# Exploring substitutions in a minibinder against acetolactate synthase

Target, the small subunit of a bacterial acetolactate synthase: MTEQATLTPQQIIRRKSAGEPVGPDEVPTVHRHVITVLLENSIGALNRVTNMFSARGFNLESVSVGPTDRERVSRLTLVTTGNDRIIGQVLQQLRNLVDTLVVDDVTNGEYVERELCLVKVSYTVESRPALMDIVEIFRGNVINITPETMTFEVTGPTSKINAFIGMMKPHGINELARSGRVAMRRHLAFEG

Starting binder, a 63-residue miniprotein: SKMLLLQLILMILAEKMKKYGADEALAIPERHKDYTIIHVYLKAKDGFYYVPLEYPNSEIKDN

The predicted pose of the binder on its target:
Amino acid sequence: MTEQATLTPQQIIRRKSAGEPVGPDEVPTVHRHVITVLLENSIGALNRVTNMFSARGFNLESVSVGPTDRERVSRLTLVTTGNDRIIGQVLQQLRNLVDTLVVDDVTNGEYVERELCLVKVSYTVESRPALMDIVEIFRGNVINITPETMTFEVTGPTSKINAFIGMMKPHGINELARSGRVAMRRHLAFEG
Amino acid sequence: SKMLLLQLILMILAEKMKKYGADEALAIPERHKDYTIIHVYLKAKDGFYYVPLEYPNSEIKDN
């Protein structure tokens, strides 16, 4: 079996312009990856990583850091897109850090992920029904109301949170708080 | 000197988490033609902080 090399973007454009076929094995596969990293001494570990990465050609959607059930251990969650070779380089570089306890690419497994968002918006008698319709569509909750503002809660994937924020912007967002993405495998985190 | 976007974001998170005493943080890059905004959200004991930071793409190795 002969492995077929993938085409560059210029080669793809040329073929399509000429009406020539492009096979699925000829197009570089770019996937969204969710990578979780358990770090000991999170702030110190983050400072040490600045000189260790050499990988290029990936797009970074978000990076979040938060505590775990273990004191001194934090979870870093990277959401990125790139081809598998580039992502492999990132994974290996992360694993080479002395502060790294676990590096796990959960993308091809079953996992759960959530982000919490709180949004405070100004409202009027005229705008209130539209705000309530948006919250209902996004299956959010009203968690506080004052004479001048309403505060909403929405949970879900980042795309849902971004869309909700976008719908609220024309109404005037007073405050916005996001927890960042938390992801974990649906099954036991350690398979050995 | 120039840095990869991931390196820059990790450095920003370390600095801002220390400055604000935060144990939770989120960074979201927003790439534009000539500049990149790093949206940083921090949760500290005394509150939630939003810190947008703008960098020219010339300072980022992969632009």

The target site combined a helix bearing Ile43, Leu46 and Thr50, a loop from Phe53 to Phe58, a strand running through Leu60, Val63 and Val65, and a patch around Arg178. The binder laid its first helix across the largely hydrophobic surface and paired its first strand with the target's strand. All structures and effects on binding described here came from computation, with no experiment behind them.

## 1. Leu10 to Met

Replacing binder Leu10 with Met left predicted binding essentially unchanged. Leucine had rested against target Leu46 and Val49. The longer, more flexible methionine kept Val49 but exchanged Leu46 for target Val63 and Leu76, apparently an even trade of hydrophobic contacts. The starting design remained the running best.

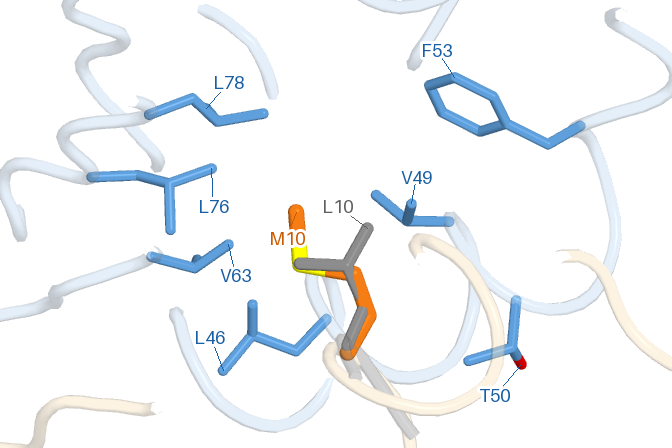
Binder Leu10 to Met near target Leu46, Val49, Val63 and Leu76, with the old side chain gray, the new one orange and target residues blue. The close-ups each come from a single predicted structure, whose polar contacts are dashed; the text counts only contacts that most of the models share.

## 2. Glu24 to Gln

Changing Glu24 to Gln, in the binder's first strand, was predicted to boost binding greatly. The side chain's contact shifted from target Pro67 to Gly66, and the binder's terminal Asn63 gained backbone hydrogen bonds with target Gly57 and Phe58. A neutral amide may be easier than a carboxylate to shield from water beside these uncharged residues. This mutant became the running best.

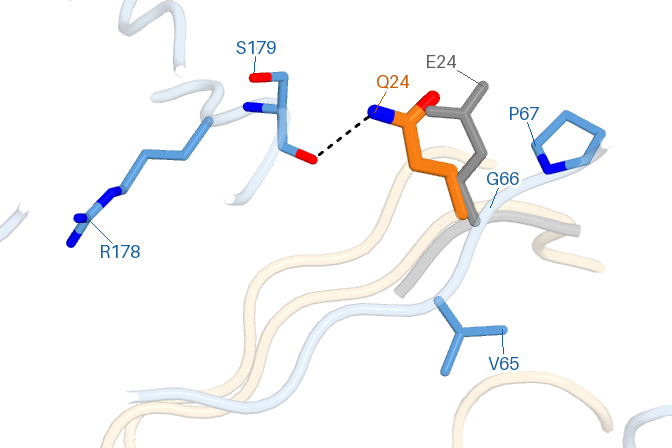
Binder Glu24 to Gln beside target Val65, Gly66 and Pro67.

## 3. Asp23 to Pro

With Pro in place of binder Asp23, the modelled interface deteriorated. Aspartate had leaned on target Pro67, whereas proline only grazed Val65 to Pro67, and binder Asn63 lost hydrogen bonds to the target loop. Proline restricts the backbone and lacks an amide hydrogen, which may have suited this strand poorly. Asp23 stayed.

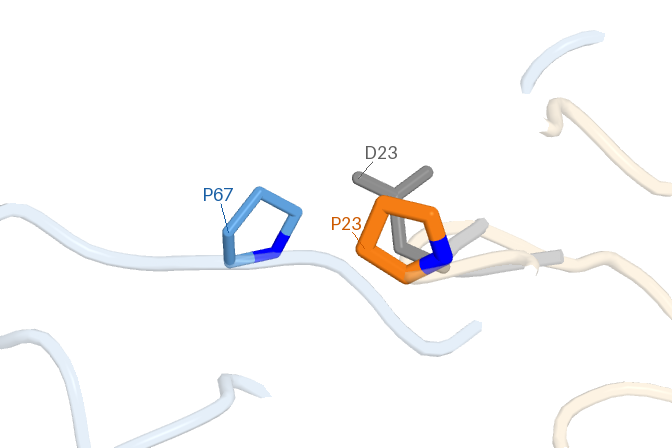
Binder Asp23 to Pro next to target Pro67.

## 4. Leu4 to Thr and Gln24 to Glu

Combining Leu4 to Thr with Gln24 to Glu gave a much poorer predicted binder. Leu4, in the binder's opening loop, had lain against target Ser54 and Arg56, but the shorter threonine scarcely reached Ala55. Glu24 touched target Gly66 and Pro67, while binder Asp23 lost its contact with Pro67. Mutant 2 suggested that restoring glutamate was costly in itself, leaving threonine's share uncertain. Neither substitution was kept.

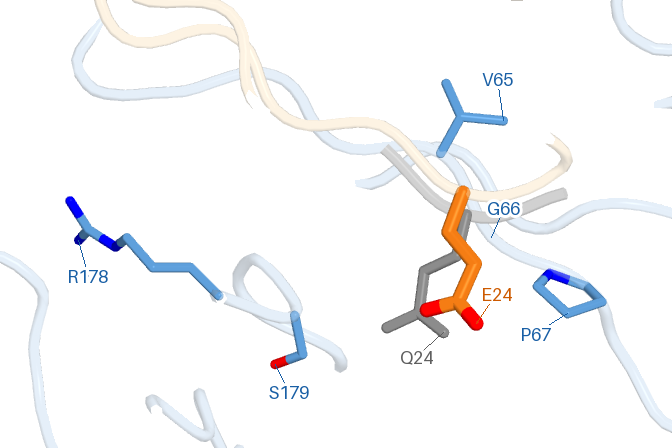
Binder Gln24 to Glu near target Gly66, Pro67 and Arg178.

## 5. Ala27 to Ser

Substituting Ser for binder Ala27 was predicted to diminish binding sharply. Both residues formed the same backbone hydrogen bond with target Val63, so the local contacts did not explain the drop. The added hydroxyl may have been unwelcome beside a hydrophobic residue, and farther away binder Asn63 lost its bonds to target Gly57 and Phe58. Alanine was retained.

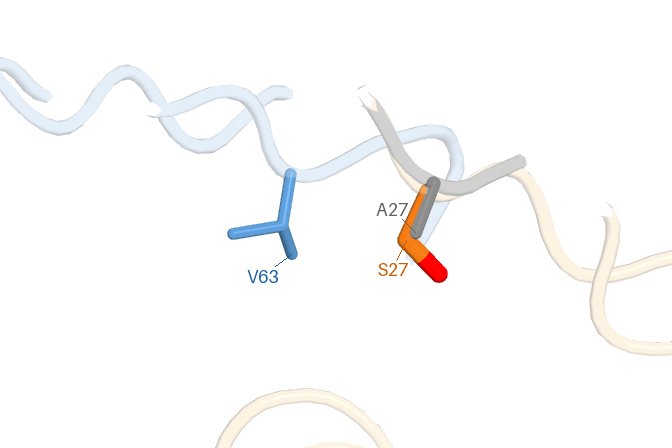
Binder Ala27 to Ser opposite target Val63.

## 6. Leu5 to Gln

The mutant carrying Leu5 to Gln was a poorer predicted binder. At the start of the binder's helix, leucine had nestled against target Leu60, which glutamine hardly touched. New contacts elsewhere along the helix apparently failed to offset the loss of this nonpolar pairing, and Leu5 stayed.

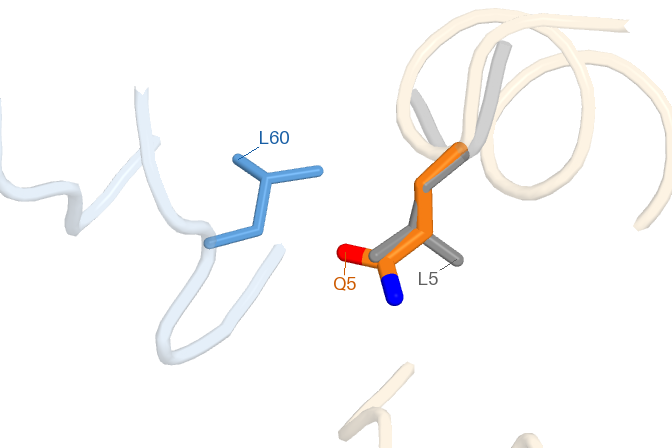
Binder Leu5 to Gln beside target Leu60.

## 7. Leu4 to Thr, Gln24 to Glu, Tyr41 to Phe and Lys61 to Glu

With these four substitutions together, the modelled interface deteriorated severely, and the binder could not be placed reliably. Previously, Tyr41 in its second strand had contacted target Leu176 and Arg178, while Lys61 in its tail had brushed target Arg56. Phenylalanine removed a hydroxyl, and glutamate offered a charge complementary to arginine. Neither could be judged, because the mutant also carried the unfavorable pair from mutant 4. All four were discarded.

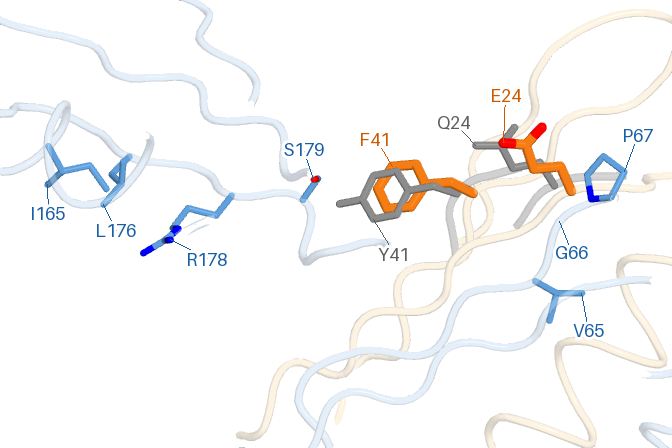
Binder Gln24 to Glu and Tyr41 to Phe, with target Gly66, Pro67, Leu176 and Arg178.

## 8. Asn63 to Leu

Exchanging the binder's last residue, Asn63, for Leu diminished predicted binding. Asparagine had hydrogen-bonded to the backbone of target Ala55, Gly57 and Phe58, whereas leucine found no lasting contact. Even the bonds between backbones vanished, suggesting that the polar side chain had helped position the tail. Asn63 was retained.

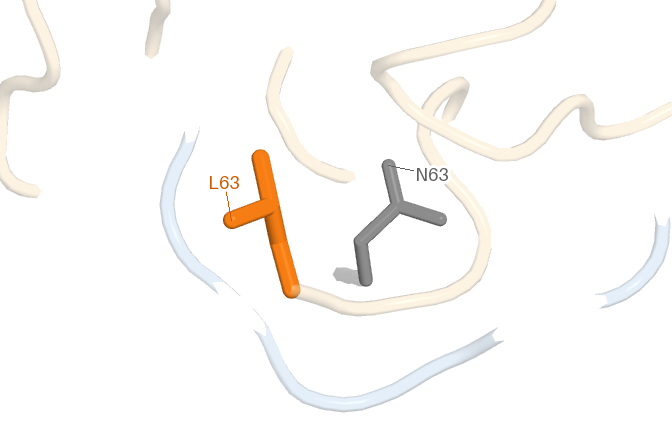
Binder Asn63 to Leu, with the old binder laid onto the new pose and no target residue near enough to draw.

## 9. Ala14 to Met

Modelled binding fell steeply when binder Ala14 became Met. Alanine had sat against target Leu46, where the two helices met. Methionine lost that contact and only skimmed target Ser42, while binder Gln7 lost its hydrogen bond to target Phe53. The space was probably too tight for a long side chain, and Ala14 stayed.

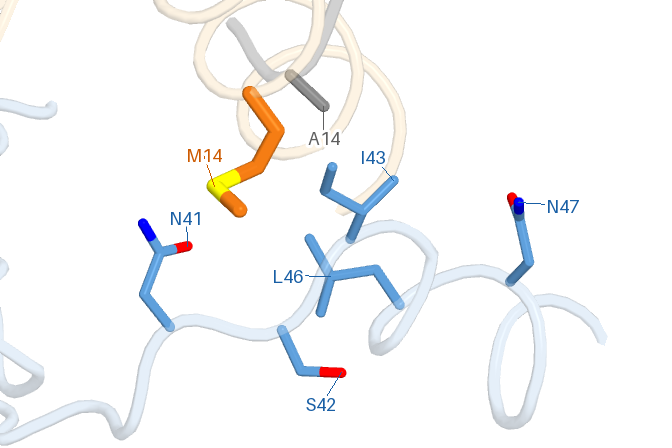
Binder Ala14 to Met near target Ser42, Ile43 and Leu46.

## 10. Gln7 to Glu and Lys18 to Glu

Two substitutions in the binder's helix, Gln7 to Glu and Lys18 to Glu, together improved the modelled interface. Gln7 had hydrogen-bonded to the backbone of target Thr50 and Phe53; Glu7 bonded to that of Asn51, Met52 and Phe53. A carboxylate can accept bonds from the exposed backbone amides of such a turn. Glu18 settled against target Ile43, which lysine had only brushed. Their contributions could not be separated, and both entered the running best.

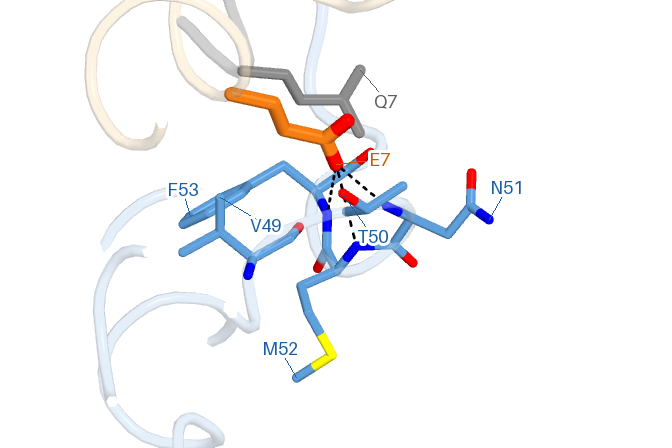
Binder Gln7 to Glu beside target Thr50, Asn51, Met52 and Phe53.

## 11. Leu6 to Tyr, Ile9 to Val, Lys16 to Glu and Ile28 to Tyr

This set of four substitutions yielded a better predicted binder. Like leucine, Tyr6 contacted target Phe58 and Leu60, but it traded Phe53 for Ala55 and added a hydrogen bond to that residue's backbone. Tyrosine's ring and hydroxyl plausibly suited this partly polar, partly hydrophobic spot.

Binder position 9 switched from target Val63 to Leu60, and Tyr28 lay against target Ser62, which isoleucine had scarcely reached. Position 16 made no persistent contact before or after, and Glu7 loosened its hold on the target. No single substitution could claim the gain, and all four joined the running best.

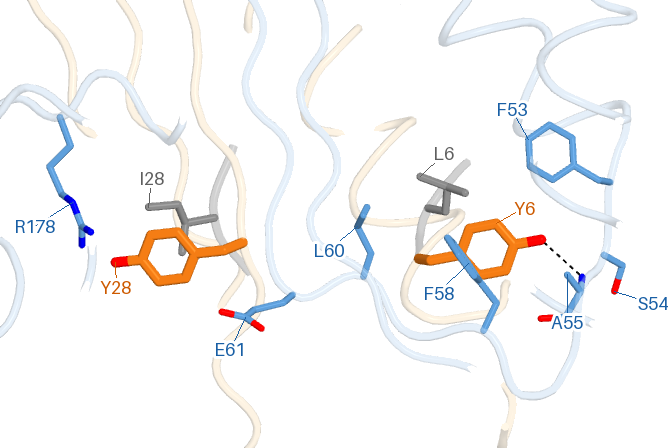
Binder Leu6 to Tyr and Ile28 to Tyr, with target Ala55, Phe58, Leu60 and Glu61.

## 12. Ala25 to Tyr

Putting Tyr at binder Ala25 was predicted to diminish binding drastically, leaving no dependable docked arrangement. Alanine had shared a backbone hydrogen bond with target Val65. A bulky ring probably could not fit while the strands remained paired, so alanine was kept.

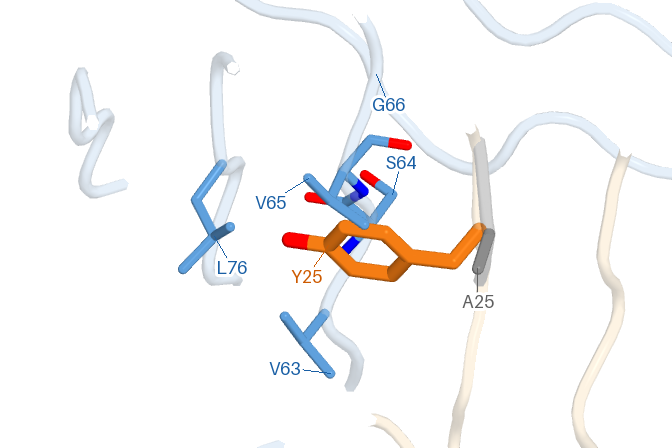
Binder Ala25 to Tyr, laid onto the earlier design's pose, near target Val63, Val65 and Leu76.

## 13. Glu18 to Ala, Asp23 to Glu, Pro29 to Val and Lys61 to Ala

The modelled interface deteriorated markedly under these four substitutions. Ala18 still touched target Ile43, and Val29 gained a backbone hydrogen bond with target Glu61 that proline had lacked. However, Glu23 largely lost aspartate's contact with target Pro67. Ala61 removed a like-charge pairing with target Arg56 but also most of the contact there, and binder Asp62 and Asn63 lost hydrogen bonds to the same loop. The losses apparently outweighed the gains, and none of the four was kept.

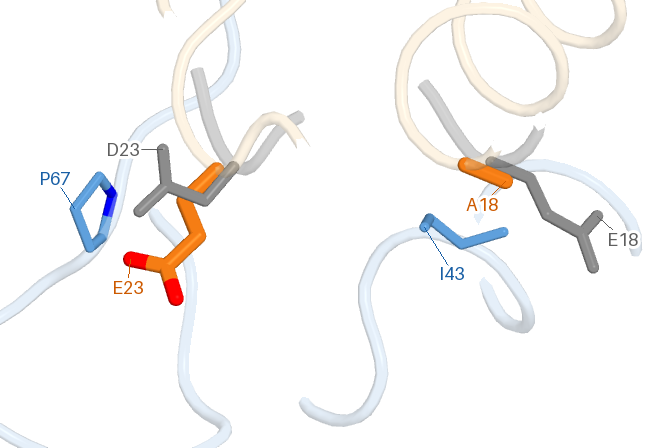
Binder Asp23 to Glu and Glu18 to Ala, with target Pro67 and Ile43.

## 14. Ala14 to Gly and Pro29 to Glu

Pairing Ala14 to Gly with Pro29 to Glu produced a far poorer predicted binder whose placement was uncertain. Glycine removed the methyl group that had met target Leu46, and it tends to destabilize helices. Glutamate put a negative charge where proline had grazed target Leu60 and Glu61. Either could have been responsible, and both were dropped.

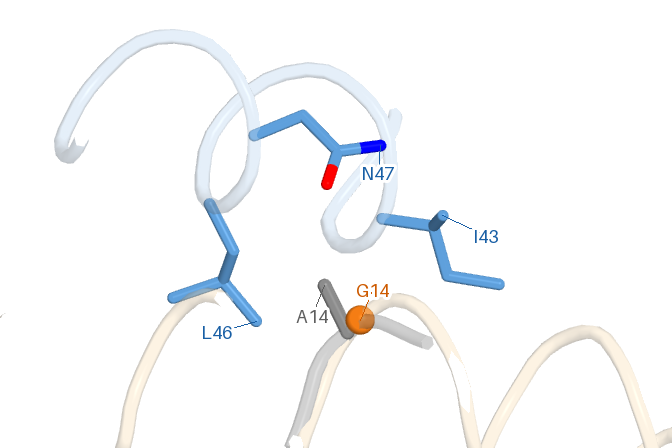
Binder Ala14 to Gly, laid onto the earlier design's pose, near target Ile43, Leu46 and Asn47.

## 15. Glu7 to Gly and Tyr28 to Ala

Predicted binding diminished greatly with Glu7 to Gly and Tyr28 to Ala. The local changes were modest: position 7 touched target Thr50 lightly either way, and Ala28 still contacted target Ser62. Binder Leu10 and Leu13, however, lost target Leu60 and Leu46, respectively. Glycine may have loosened the helix, though the tyrosine's removal could also have mattered. Neither substitution was carried forward.

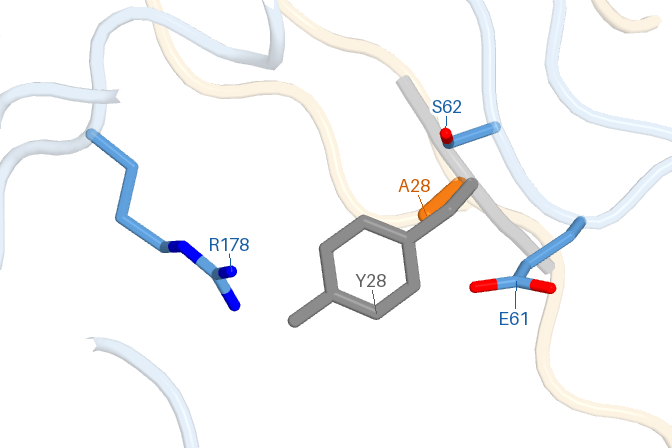
Binder Tyr28 to Ala near target Glu61, Ser62 and Arg178.

## 16. Met17 to Gln

Turning binder Met17 into Gln caused the modelled interface to deteriorate badly, with no trustworthy placement on the target. Methionine had bridged Ile43 in the target's helix and Val65 in its strand. Glutamine is similar in length, so its polarity was the likely problem between these hydrophobic residues. Met17 stayed.

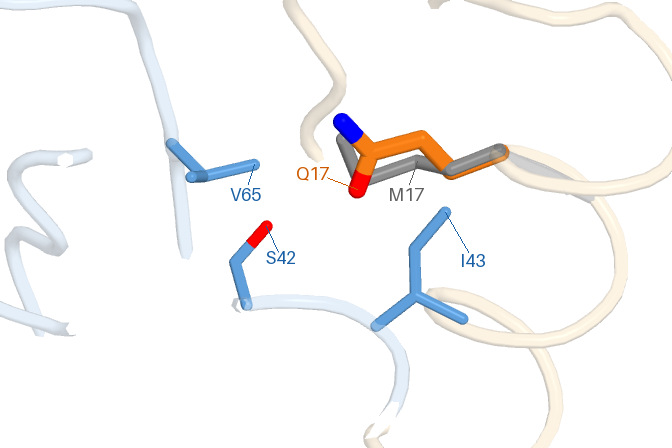
Binder Met17 to Gln, laid onto the earlier design's pose, near target Ser42, Ile43 and Val65.

## The overall best design

Mutant 11 finished as the best design, a far better predicted binder than the start, with a confidently modelled interface. It carried Tyr6, Glu7, Val9, Glu16, Glu18, Gln24 and Tyr28.

Final sequence: SKMLLYELVLMILAEEMEKYGADQALAYPERHKDYTIIHVYLKAKDGFYYVPLEYPNSEIKDN

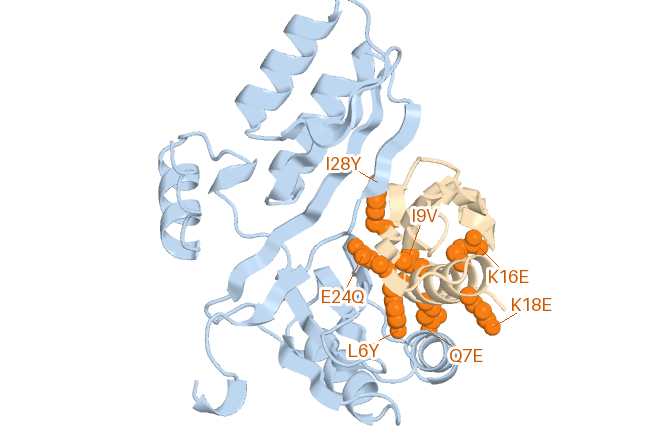
The whole final complex, with the target pale blue, the binder pale orange and side chains differing from the start as orange spheres.

## What this target wants from a binder

The predictions favored a hydrophobic helix face over target Ile43, Leu46, Leu60, Val63 and Val65. That meant Leu at binder position 5, Leu or Met at 10, Leu at 13, a small Ala at 14 and Met at 17. In the binder's strand, they favored Ala25 and Ala27 for pairing with target Val65 and Val63, alongside Asp23 and a neutral Gln24.

At the target loop, the preferred design hydrogen-bonded to the backbone through binder Tyr6, Asp62 and Asn63, while binder Leu26, Tyr41 and Phe48 covered the patch around target Arg178. Tyr6 and the other substitutions from mutants 10 and 11 were supported only as groups.

The predictions argued against bulk at binder positions 14 and 25, polar replacements at 5, 17 and 27, proline at 23, glutamate at 24 and leucine at 63. Glycine in the helix also looked risky, although it was never tried alone.